# Fitting a nanobody to an acidic and hydrophobic surface

A site that places carboxylates beside exposed hydrophobic side chains poses a chemical problem: a binder must cover the nonpolar surface without stripping water from the charges and leaving them unpaired. The target here, an ATP-binding protein from Actinomycetota, presented such a site to a nanobody.

Target sequence: MTHSHIAFSRSITVQPDTSQLYEVRRFVESVAADATLDSERTFDLMVAVSEACANAVEHSGSPGLPVKVKAACRGGRLVIQICDYGGFRLPSTANGFQRDHRGLGLPLMVALMDEVRIAKLSGGGTKVTLSVKLPAPALC

Starting nanobody: QVQLQESGGGLVQAGGSLRLSCAVSGIIVSDYRMYWYRQAPGKQRELVAIIFRDGRTFYADSAKGRFTISRDNTKNTVYLQMDNLKPEDTAVYYCNARRGDDEYWGQGTQVTVSS

Here is the predicted structure of the unmutated complex.
């Protein structure tokens, strides 16, 4: 008799500052464990989520605009979505512009994940979707 | 049984070069994803470079264009060629191997870049 495979969906909302990245890490570690990812894939996911969250913090512009991290386990995949809702950014350097996809994170996310999607939200902000396949047999 | 032994660190002037080696025994390096990390005093350990099992490479922005990770399967050894070194590259450099739930770390080698 096998244990039932349970789809789940959970989320956490954090303020866009570096002190909150620890809370996101704990959330993702918990979700990865429940999805039975091995250590290598859990590390890959943690790296990709960390990069996406760092980008979200940079793009939020103003303190107090939250970052939402959603996790869903279904269809044999663990899917993490990182949403920031900043539509306006204050300049941080002489050039004043930091591209969403220029950092070290996008190539690394693509190298580590089974799927990466990036979308602009209609009210401003960015949604990054990260997906990893679960080991067979999939628990969700 | 599994050992990752880093070597090649030392003191070098800014603008200089070093080649780090990670000699591996007990596993076959081409079966593992191989990493270089570094940790400066008072800072968190940070990724420097990856060589994947299929030979693709990845570099952190701080290393891109200056550092090269490579692998010699006949010597079961991973290298980090570091060129145009800067004082901010001063750190202990660690070799790391991962495959599934297997993970191994070396003891580290000190790199010190003087201005």
């Amino acid at each position: 008799m096998t244990h039932s495979h349970i789809a789940f969906s959970r989320s956490i909302t954090v303020q866009p500052d570096t002190s909150q990245l620890y809370e996101v890490r704990r959330f993702v570690e918990s979700v990865a464990a429940d999805a039975t990812l091995d250590s290598e894939r859990t590390f890959d996911l943690m790296v990709a989520v960390s990069e996406a969250c760092a980008n979200a913090v940079e793009h939020s512009g103003s303190p107090g605009l939250p970052v939402k991290v959603k996790a869903a386990c279904r269809g044999g995949r663990l899917v993490i979505q990182i949403c920031d809702y900043g539509g306006f950014r204050l300049p941080s350097t002489a050039n004043g512009f930091q591209r969403d996809h220029r950092g070290l994170g996008l190539p690394l996310m693509v190298a580590l994940m089974d799927e990466v999607r990036i979308a602009k939200l209609s009210g401003g902000g960015t949604k990054v979707t990260l997906s990893v396949k679960l080991p067979a047999p999939a628990l969700c | 049984q599994v050992q990752l032994q880093e070597s090649g660190g030392g003191l070098v002037q800014a603008g200089g070069s070093l080649r780090l080696s990670c000699a591996v025994s007990g596993i076959i390096v081409s079966d593992y994803r191989m990493y270089w990390y570094r940790q400066a005093p008072g800072k968190q350990r940070e990724l420097v470079a990856i060589i994947f099992r299929d030979g693709r490479t990845f570099y952190a922005d701080s290393a891109k264009g200056r550092f090269t990770i490579s692998r010699d399967n006949t010597k079961n050894t991973v290298y980090l060629q570091m060129d145009n070194l800067k004082p901010e590259d001063t750190a202990v450099y660690y070799c790391n191997a991962r495959r599934g739930d297997d993970e191994y770390w070396g003891q580290g080698t000190q790199v010190t870049v003087s201005s």

Numbering runs sequentially along each chain and follows no antibody scheme. On the target, Asp38 led into a helix bearing Ser39, Glu40, Phe43 and Asp44. A loop containing Gly103 and Leu104 preceded a hydrophobic helical patch of Pro107, Leu108, Ala111 and Leu112.

All structures and outcomes came from comparing computed models of the interface, and none was measured. Each design was built from, and judged against, the best one so far, called the template.

## CDR1 and CDR2 near target Phe43 and Leu104

Predicted affinity increased with Y35L+Y59G. In the binder's CDR1, Leu35 rested against target Phe43 as tyrosine had, so this contact did not require an aromatic ring. In CDR2, Tyr59 had made no consistent contact, whereas Gly59 grazed target Leu104, and neighbouring binder Phe58 gained packing against target Ala111. Either substitution could have been responsible, and both entered the template.

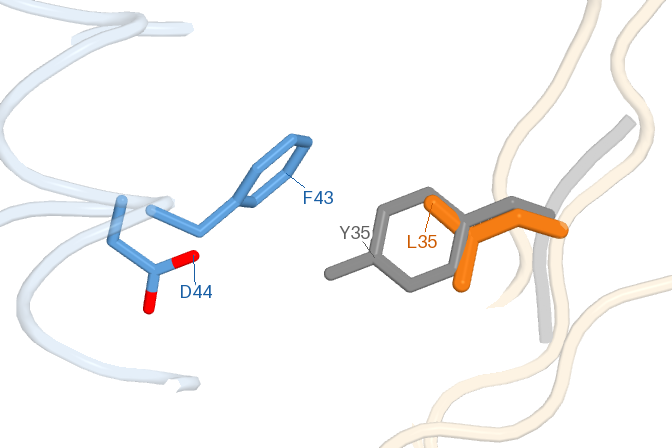
Y35L beside target Phe43 and Asp44, with the old side chain in gray, the new one in orange and target residues in blue. Only one of the repeated predictions is pictured each time, with dashes for its possible hydrogen bonds; the text counts only contacts that most of the models share.

## CDR2 residue 52 and the CDR3 loop

F52Y+R98K was predicted to be severely damaging. Binder Phe52 had lain against target Ala111 and Leu112, while Arg98 in CDR3 had leaned on target Glu40 and Phe43. The variant could not be placed reliably on the target. A hydroxyl may have been unwelcome on the hydrophobic patch, or lysine may have packed less well than arginine, but the effects could not be separated.

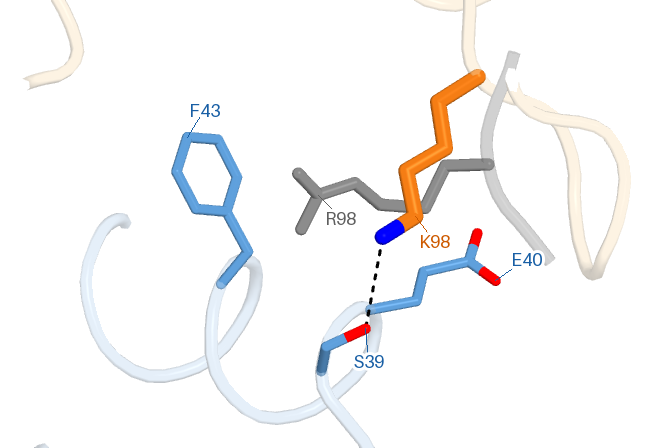
R98K with target Ser39, Glu40 and Phe43.

Predicted binding was also far weaker for G100N+D101L. The backbone of binder Gly100 had hydrogen-bonded to target Glu40, including its backbone. Binder Asp101 had bonded to the backbone of target Ser39 while sitting against the like-charged Asp38. No dependable pose emerged afterwards. Leucine removed the potential repulsion but also a hydrogen-bonding side chain, and asparagine may have crowded the close approach of the main chains.

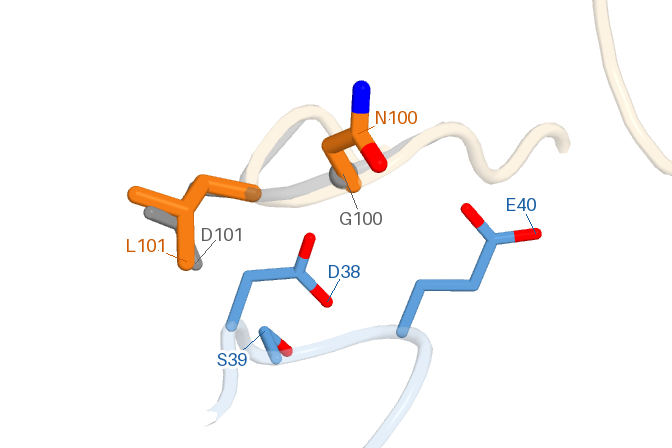
G100N+D101L laid onto the earlier design's pose, with target Asp38, Ser39 and Glu40.

The R98L+G100K design was expected to reduce affinity sharply. It altered both the binder's packing against target Glu40 and Phe43 and the glycine that bonded to Glu40, and its binding mode was left uncertain. Glycine can adopt backbone angles and fit spaces that other residues cannot, so its loss was a plausible cause, although Leu98 may have contributed.

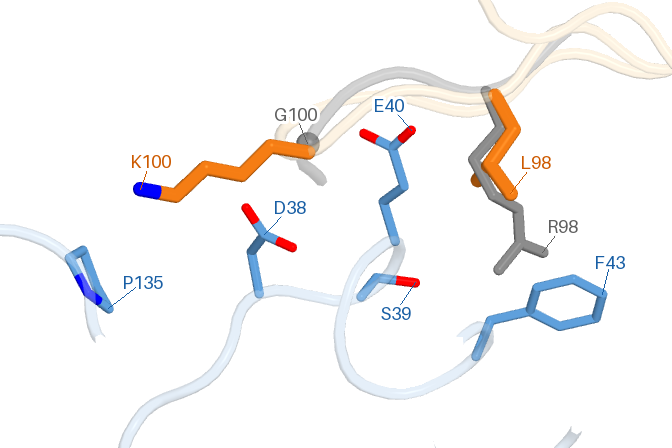
R98L+G100K superimposed on the earlier design's pose, with target Asp38, Ser39, Glu40, Phe43 and Pro135.

With F52L alone, predicted binding was stronger. Binder Leu52 only brushed target Ala111 and Leu112, where phenylalanine had packed against them. CDR3 changed too: the Gly100 backbone and Asp101 gained hydrogen bonds to target Ser39. Meanwhile, binder Arg98 lost its packing against target Glu40, Gly100 its bond to the Glu40 backbone, and Asp101 its packing against target Asp38. The smaller side chain may have let the nanobody settle differently, so that less local contact gave a better overall fit. Leu52 was carried forward.

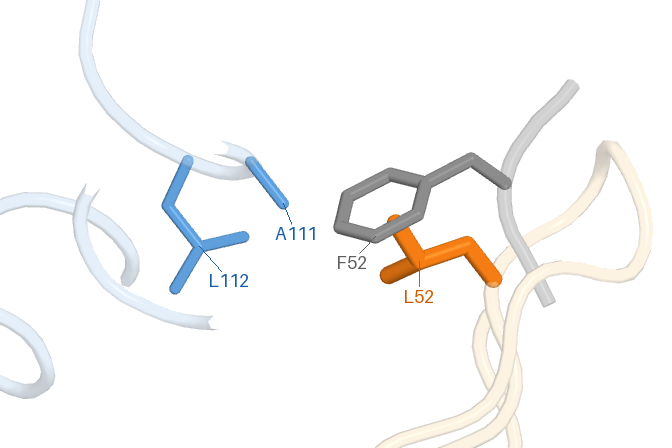
F52L with target Ala111 and Leu112.

## CDR2 across the hydrophobic patch and the acidic helix

Predicted affinity fell steeply with F58I+G100Q. Binder Phe58 had covered target Pro107, Leu108 and Ala111, and the Gly100 backbone had bonded to target Ser39 and Glu40. The new complex was too uncertain to yield contacts. Isoleucine kept the hydrophobicity but lacked the broad, flat ring, while glutamine added bulk at the glycine position. Either could have upset the fit.

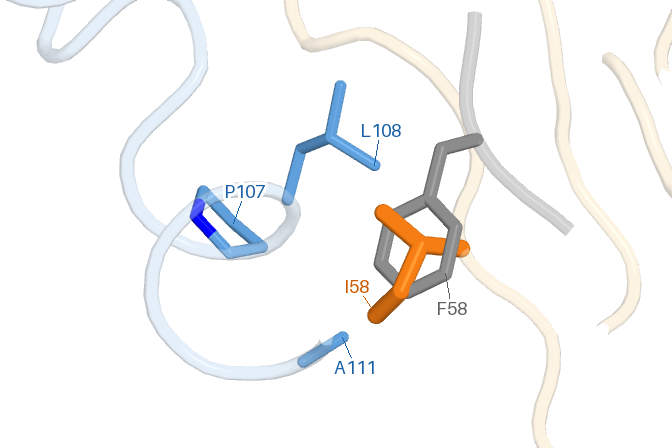
F58I with target Pro107, Leu108 and Ala111.

R53K+R56L, both in CDR2, was predicted to be very damaging. Binder Lys53 retained the salt bridge that arginine had made with target Glu40, and Leu56 lost only the glancing contact of Arg56 with target Ala111. Binder Gly59 even gained a backbone hydrogen bond to target Leu104, against which binder Ala60 now packed. These contacts did not explain so large a loss.

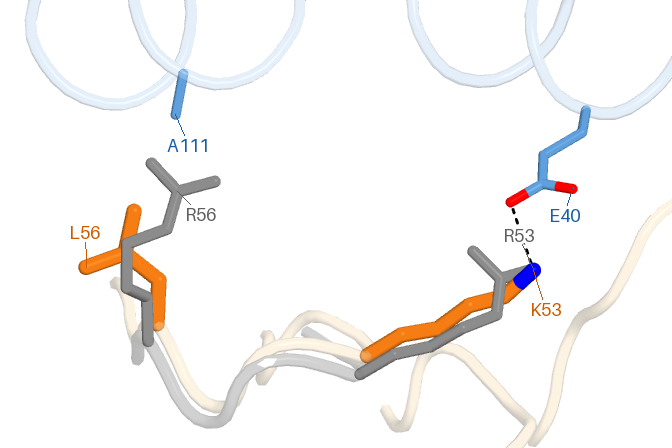
R53K+R56L with target Glu40 and Ala111.

For G59E+G100V, predicted binding was much weaker. Binder Gly59 had lightly touched target Leu104, and Gly100 had offered its backbone to target Ser39 and Glu40. The variant had no trustworthy pose. Glutamate may have brought a charge too near the leucine, or the branched valine may have obstructed the CDR3 hydrogen bonds.

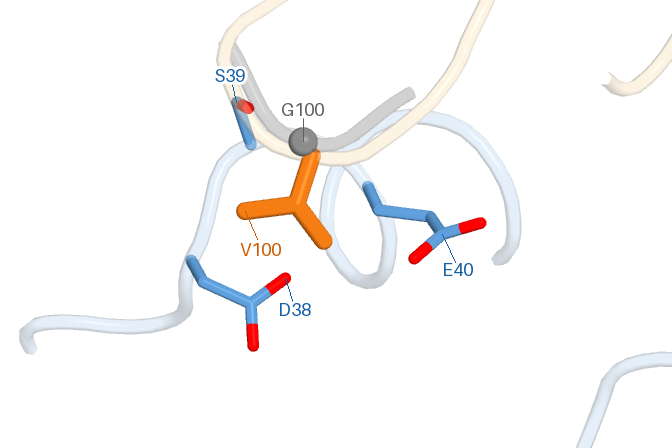
G100V with target Asp38, Ser39 and Glu40.

## CDR1 and CDR3 along the acidic helix

R33Y+D101T was expected to reduce affinity. Arg33 in the binder's CDR1 had packed against target Glu40 and formed salt bridges with Glu40 and Asp44. In a shifted pose, Tyr33 lay against target Phe43, Asp44 and Leu112 and hydrogen-bonded to Asp44. Binder Thr101 scarcely reached target Ser39, to which Asp101 had bonded. Binder Leu35 also lost target Phe43, and Gly100 lost its bond to Ser39. The new aromatic packing apparently did not repay the lost charge pairing and displaced contacts.

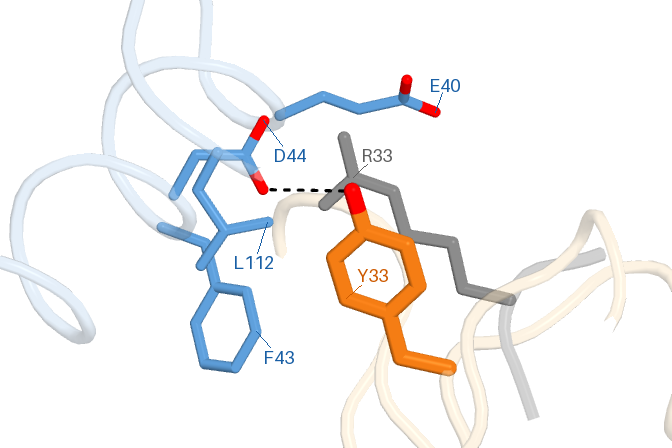
R33Y with target Glu40, Phe43, Asp44 and Leu112.

## CDR2 over target Pro107, Leu108 and Ala111

A large decrease in predicted affinity followed R56Q+F58L. Binder Arg56 had only skimmed target Ala111, whereas Phe58 had spanned Pro107, Leu108 and Ala111. The variant could not be positioned with confidence. Loss of the ring seemed the likelier cause, given its broader contact, but this pair did not isolate it.

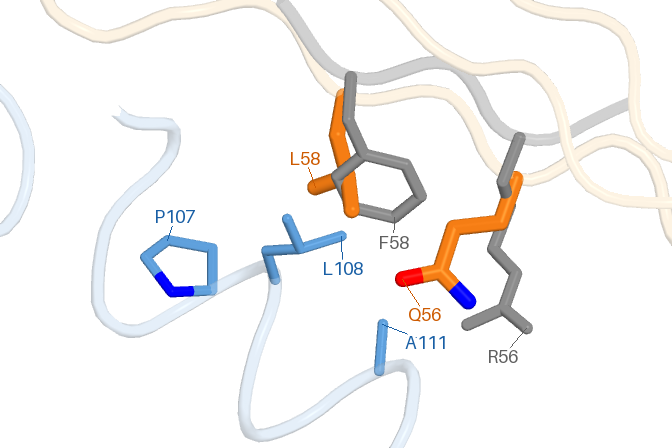
R56Q+F58L with target Pro107, Leu108 and Ala111.

The single substitution F58V made predicted binding far weaker. Binder Val58 still met target Pro107 and Leu108 but no longer reached Ala111, and binder Arg33 came close to the like-charged target Arg41. Valine was probably too small to cover the patch. Together with the isoleucine and leucine designs, this suggested that position 58 needed the size and shape of the ring as well as its hydrophobicity.

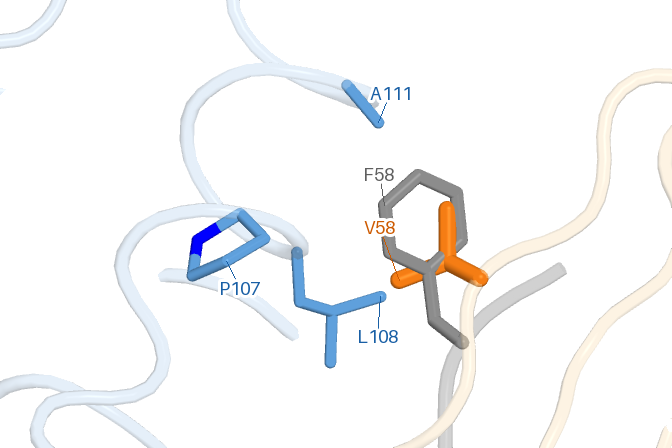
F58V with target Pro107, Leu108 and Ala111.

## Binder arginines around target Glu40, Phe43 and Asp44

R33Y+R98L was predicted to be highly damaging. The template had paired binder Arg33 with target Glu40 and Asp44 and set Arg98 against target Phe43, but the variant found no reliable pose. Removing positive charge from a face opposite an acidic helix offered one explanation. Each substitution had already appeared in an unfavorable pair, though neither was tested alone.

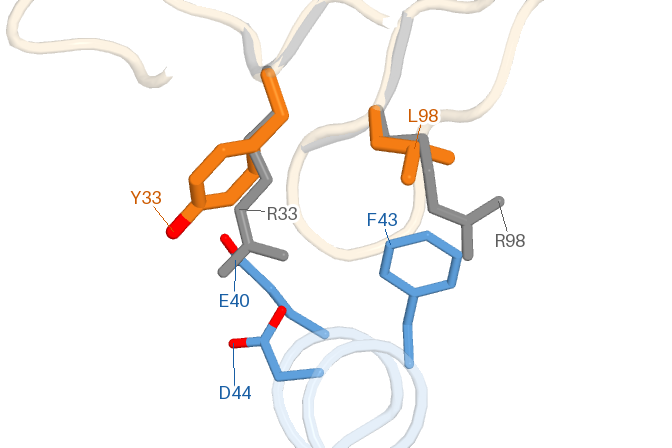
R33Y+R98L laid onto the earlier design's pose, with target Glu40, Phe43 and Asp44.

Predicted affinity decreased with R53A. Binder Arg53 had formed a salt bridge with target Glu40, and the short, neutral alanine made no lasting contact, which suggested that the charge pair was useful. The penalty was nevertheless milder than that of R53K+R56L, which had kept the bridge, so this interaction alone could not account for both results.

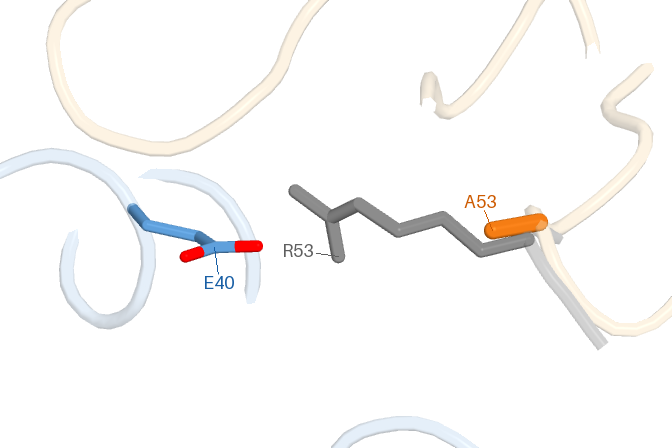
R53A with target Glu40.

The R53Q+R98E design was expected to reduce affinity greatly. Binder Gln53 made only faint contact with target Glu40 in place of the salt bridge. Binder Glu98 still packed against target Phe43, and binder Arg33 now did so too. With that packing preserved, electrostatics was a likely cause: the design removed two positive charges and added a negative one near the target's carboxylates.

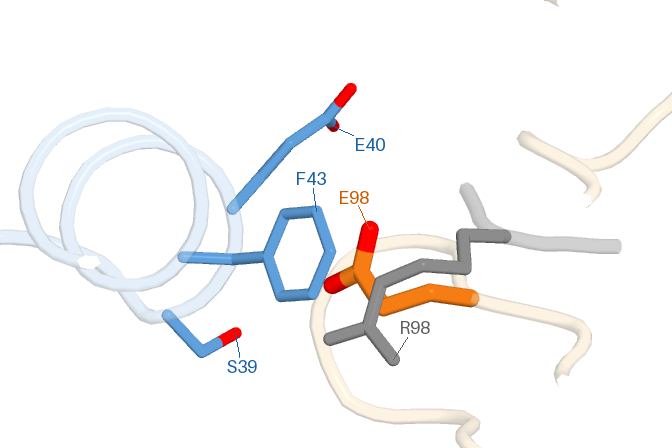
R98E with target Ser39, Glu40 and Phe43.

On its own, R33N left predicted binding much weaker. Binder Arg33 had lain along target Glu40 and paired with both Glu40 and Asp44, and with asparagine no convincing complex was modelled. A short, neutral amide could presumably neither reach across these carboxylates nor balance their charge. This design isolated the importance of position 33, which the tyrosine pairs had only suggested.

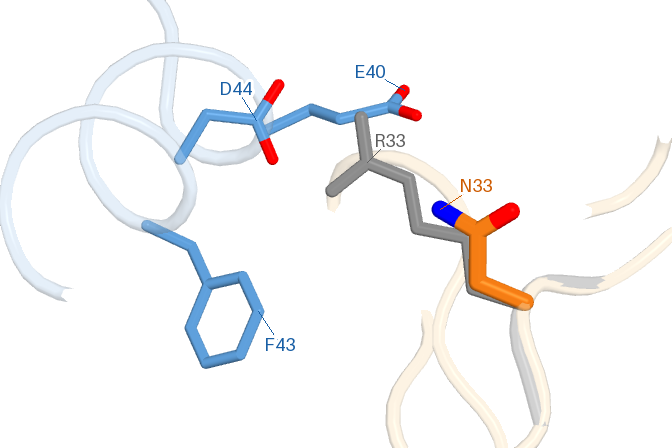
R33N superimposed on the earlier design's pose, with target Glu40, Phe43 and Asp44.

R56N+R98M was expected to enhance affinity. Binder Asn56 gave up the marginal contact of Arg56 with target Ala111, while Met98 packed against target Glu40 as well as Phe43. The pose shifted. Binder Gly100 lost its bond to target Ser39 but regained the one to the Glu40 backbone, and Asp101 packed against target Asp38 and bonded to the Ser39 backbone. Methionine, being flexible, unbranched and neutral, may have suited a position where arginine had served mainly for packing, although Asn56 could share the credit. Both substitutions were kept.

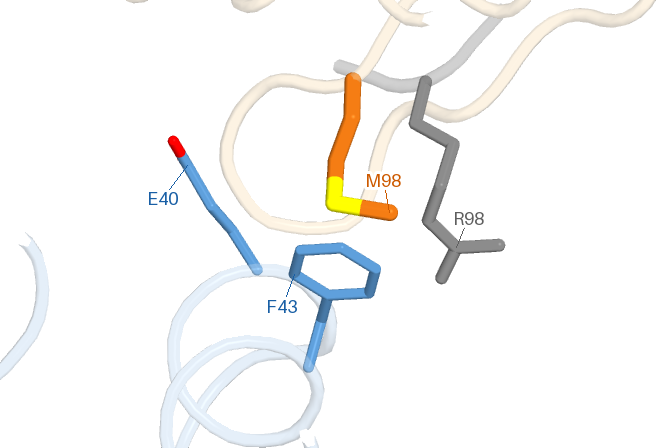
R98M with target Glu40 and Phe43.

## The whole interface

The best design overall carried Y35L+F52L+R56N+Y59G+R98M. Its predicted binding was far stronger than that of the starting nanobody, and its interface was modelled with moderate confidence.

Final nanobody: QVQLQESGGGLVQAGGSLRLSCAVSGIIVSDYRMLWYRQAPGKQRELVAIILRDGNTFGADSAKGRFTISRDNTKNTVYLQMDNLKPEDTAVYYCNAMRGDDEYWGQGTQVTVSS

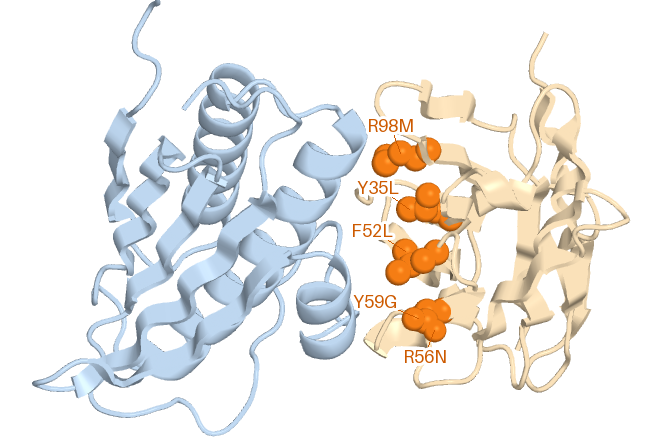
The final complex, with the target in pale blue, the binder in pale orange and side chains that differ from the start as orange spheres.

At the target's acidic helix, the predictions favored long, positive binder side chains: Arg33 against target Glu40 and Asp44, and Arg53 against Glu40. Beside them, binder Leu35 and Met98 gave nonpolar cover to target Phe43, though each arrived with a second substitution. In CDR3, the favored designs kept Gly100 for a close backbone approach to target Glu40 and Asp101 for hydrogen bonding to target Ser39. Every design that replaced either fared worse, but always as part of a pair.

At the hydrophobic patch, the predictions favored the aromatic binder Phe58 across target Pro107, Leu108 and Ala111, with leucine preferred to phenylalanine at binder position 52. Further support came from binder positions that were never varied: Ile50 met target Leu108, framework Leu47 met Leu104, and framework Asp61 made a backbone hydrogen bond with Gly103.

The predictions argued against neutralizing binder Arg33 or Arg53, shrinking Phe58 and, less directly, adding a side chain at position 100 or a negative charge at position 98.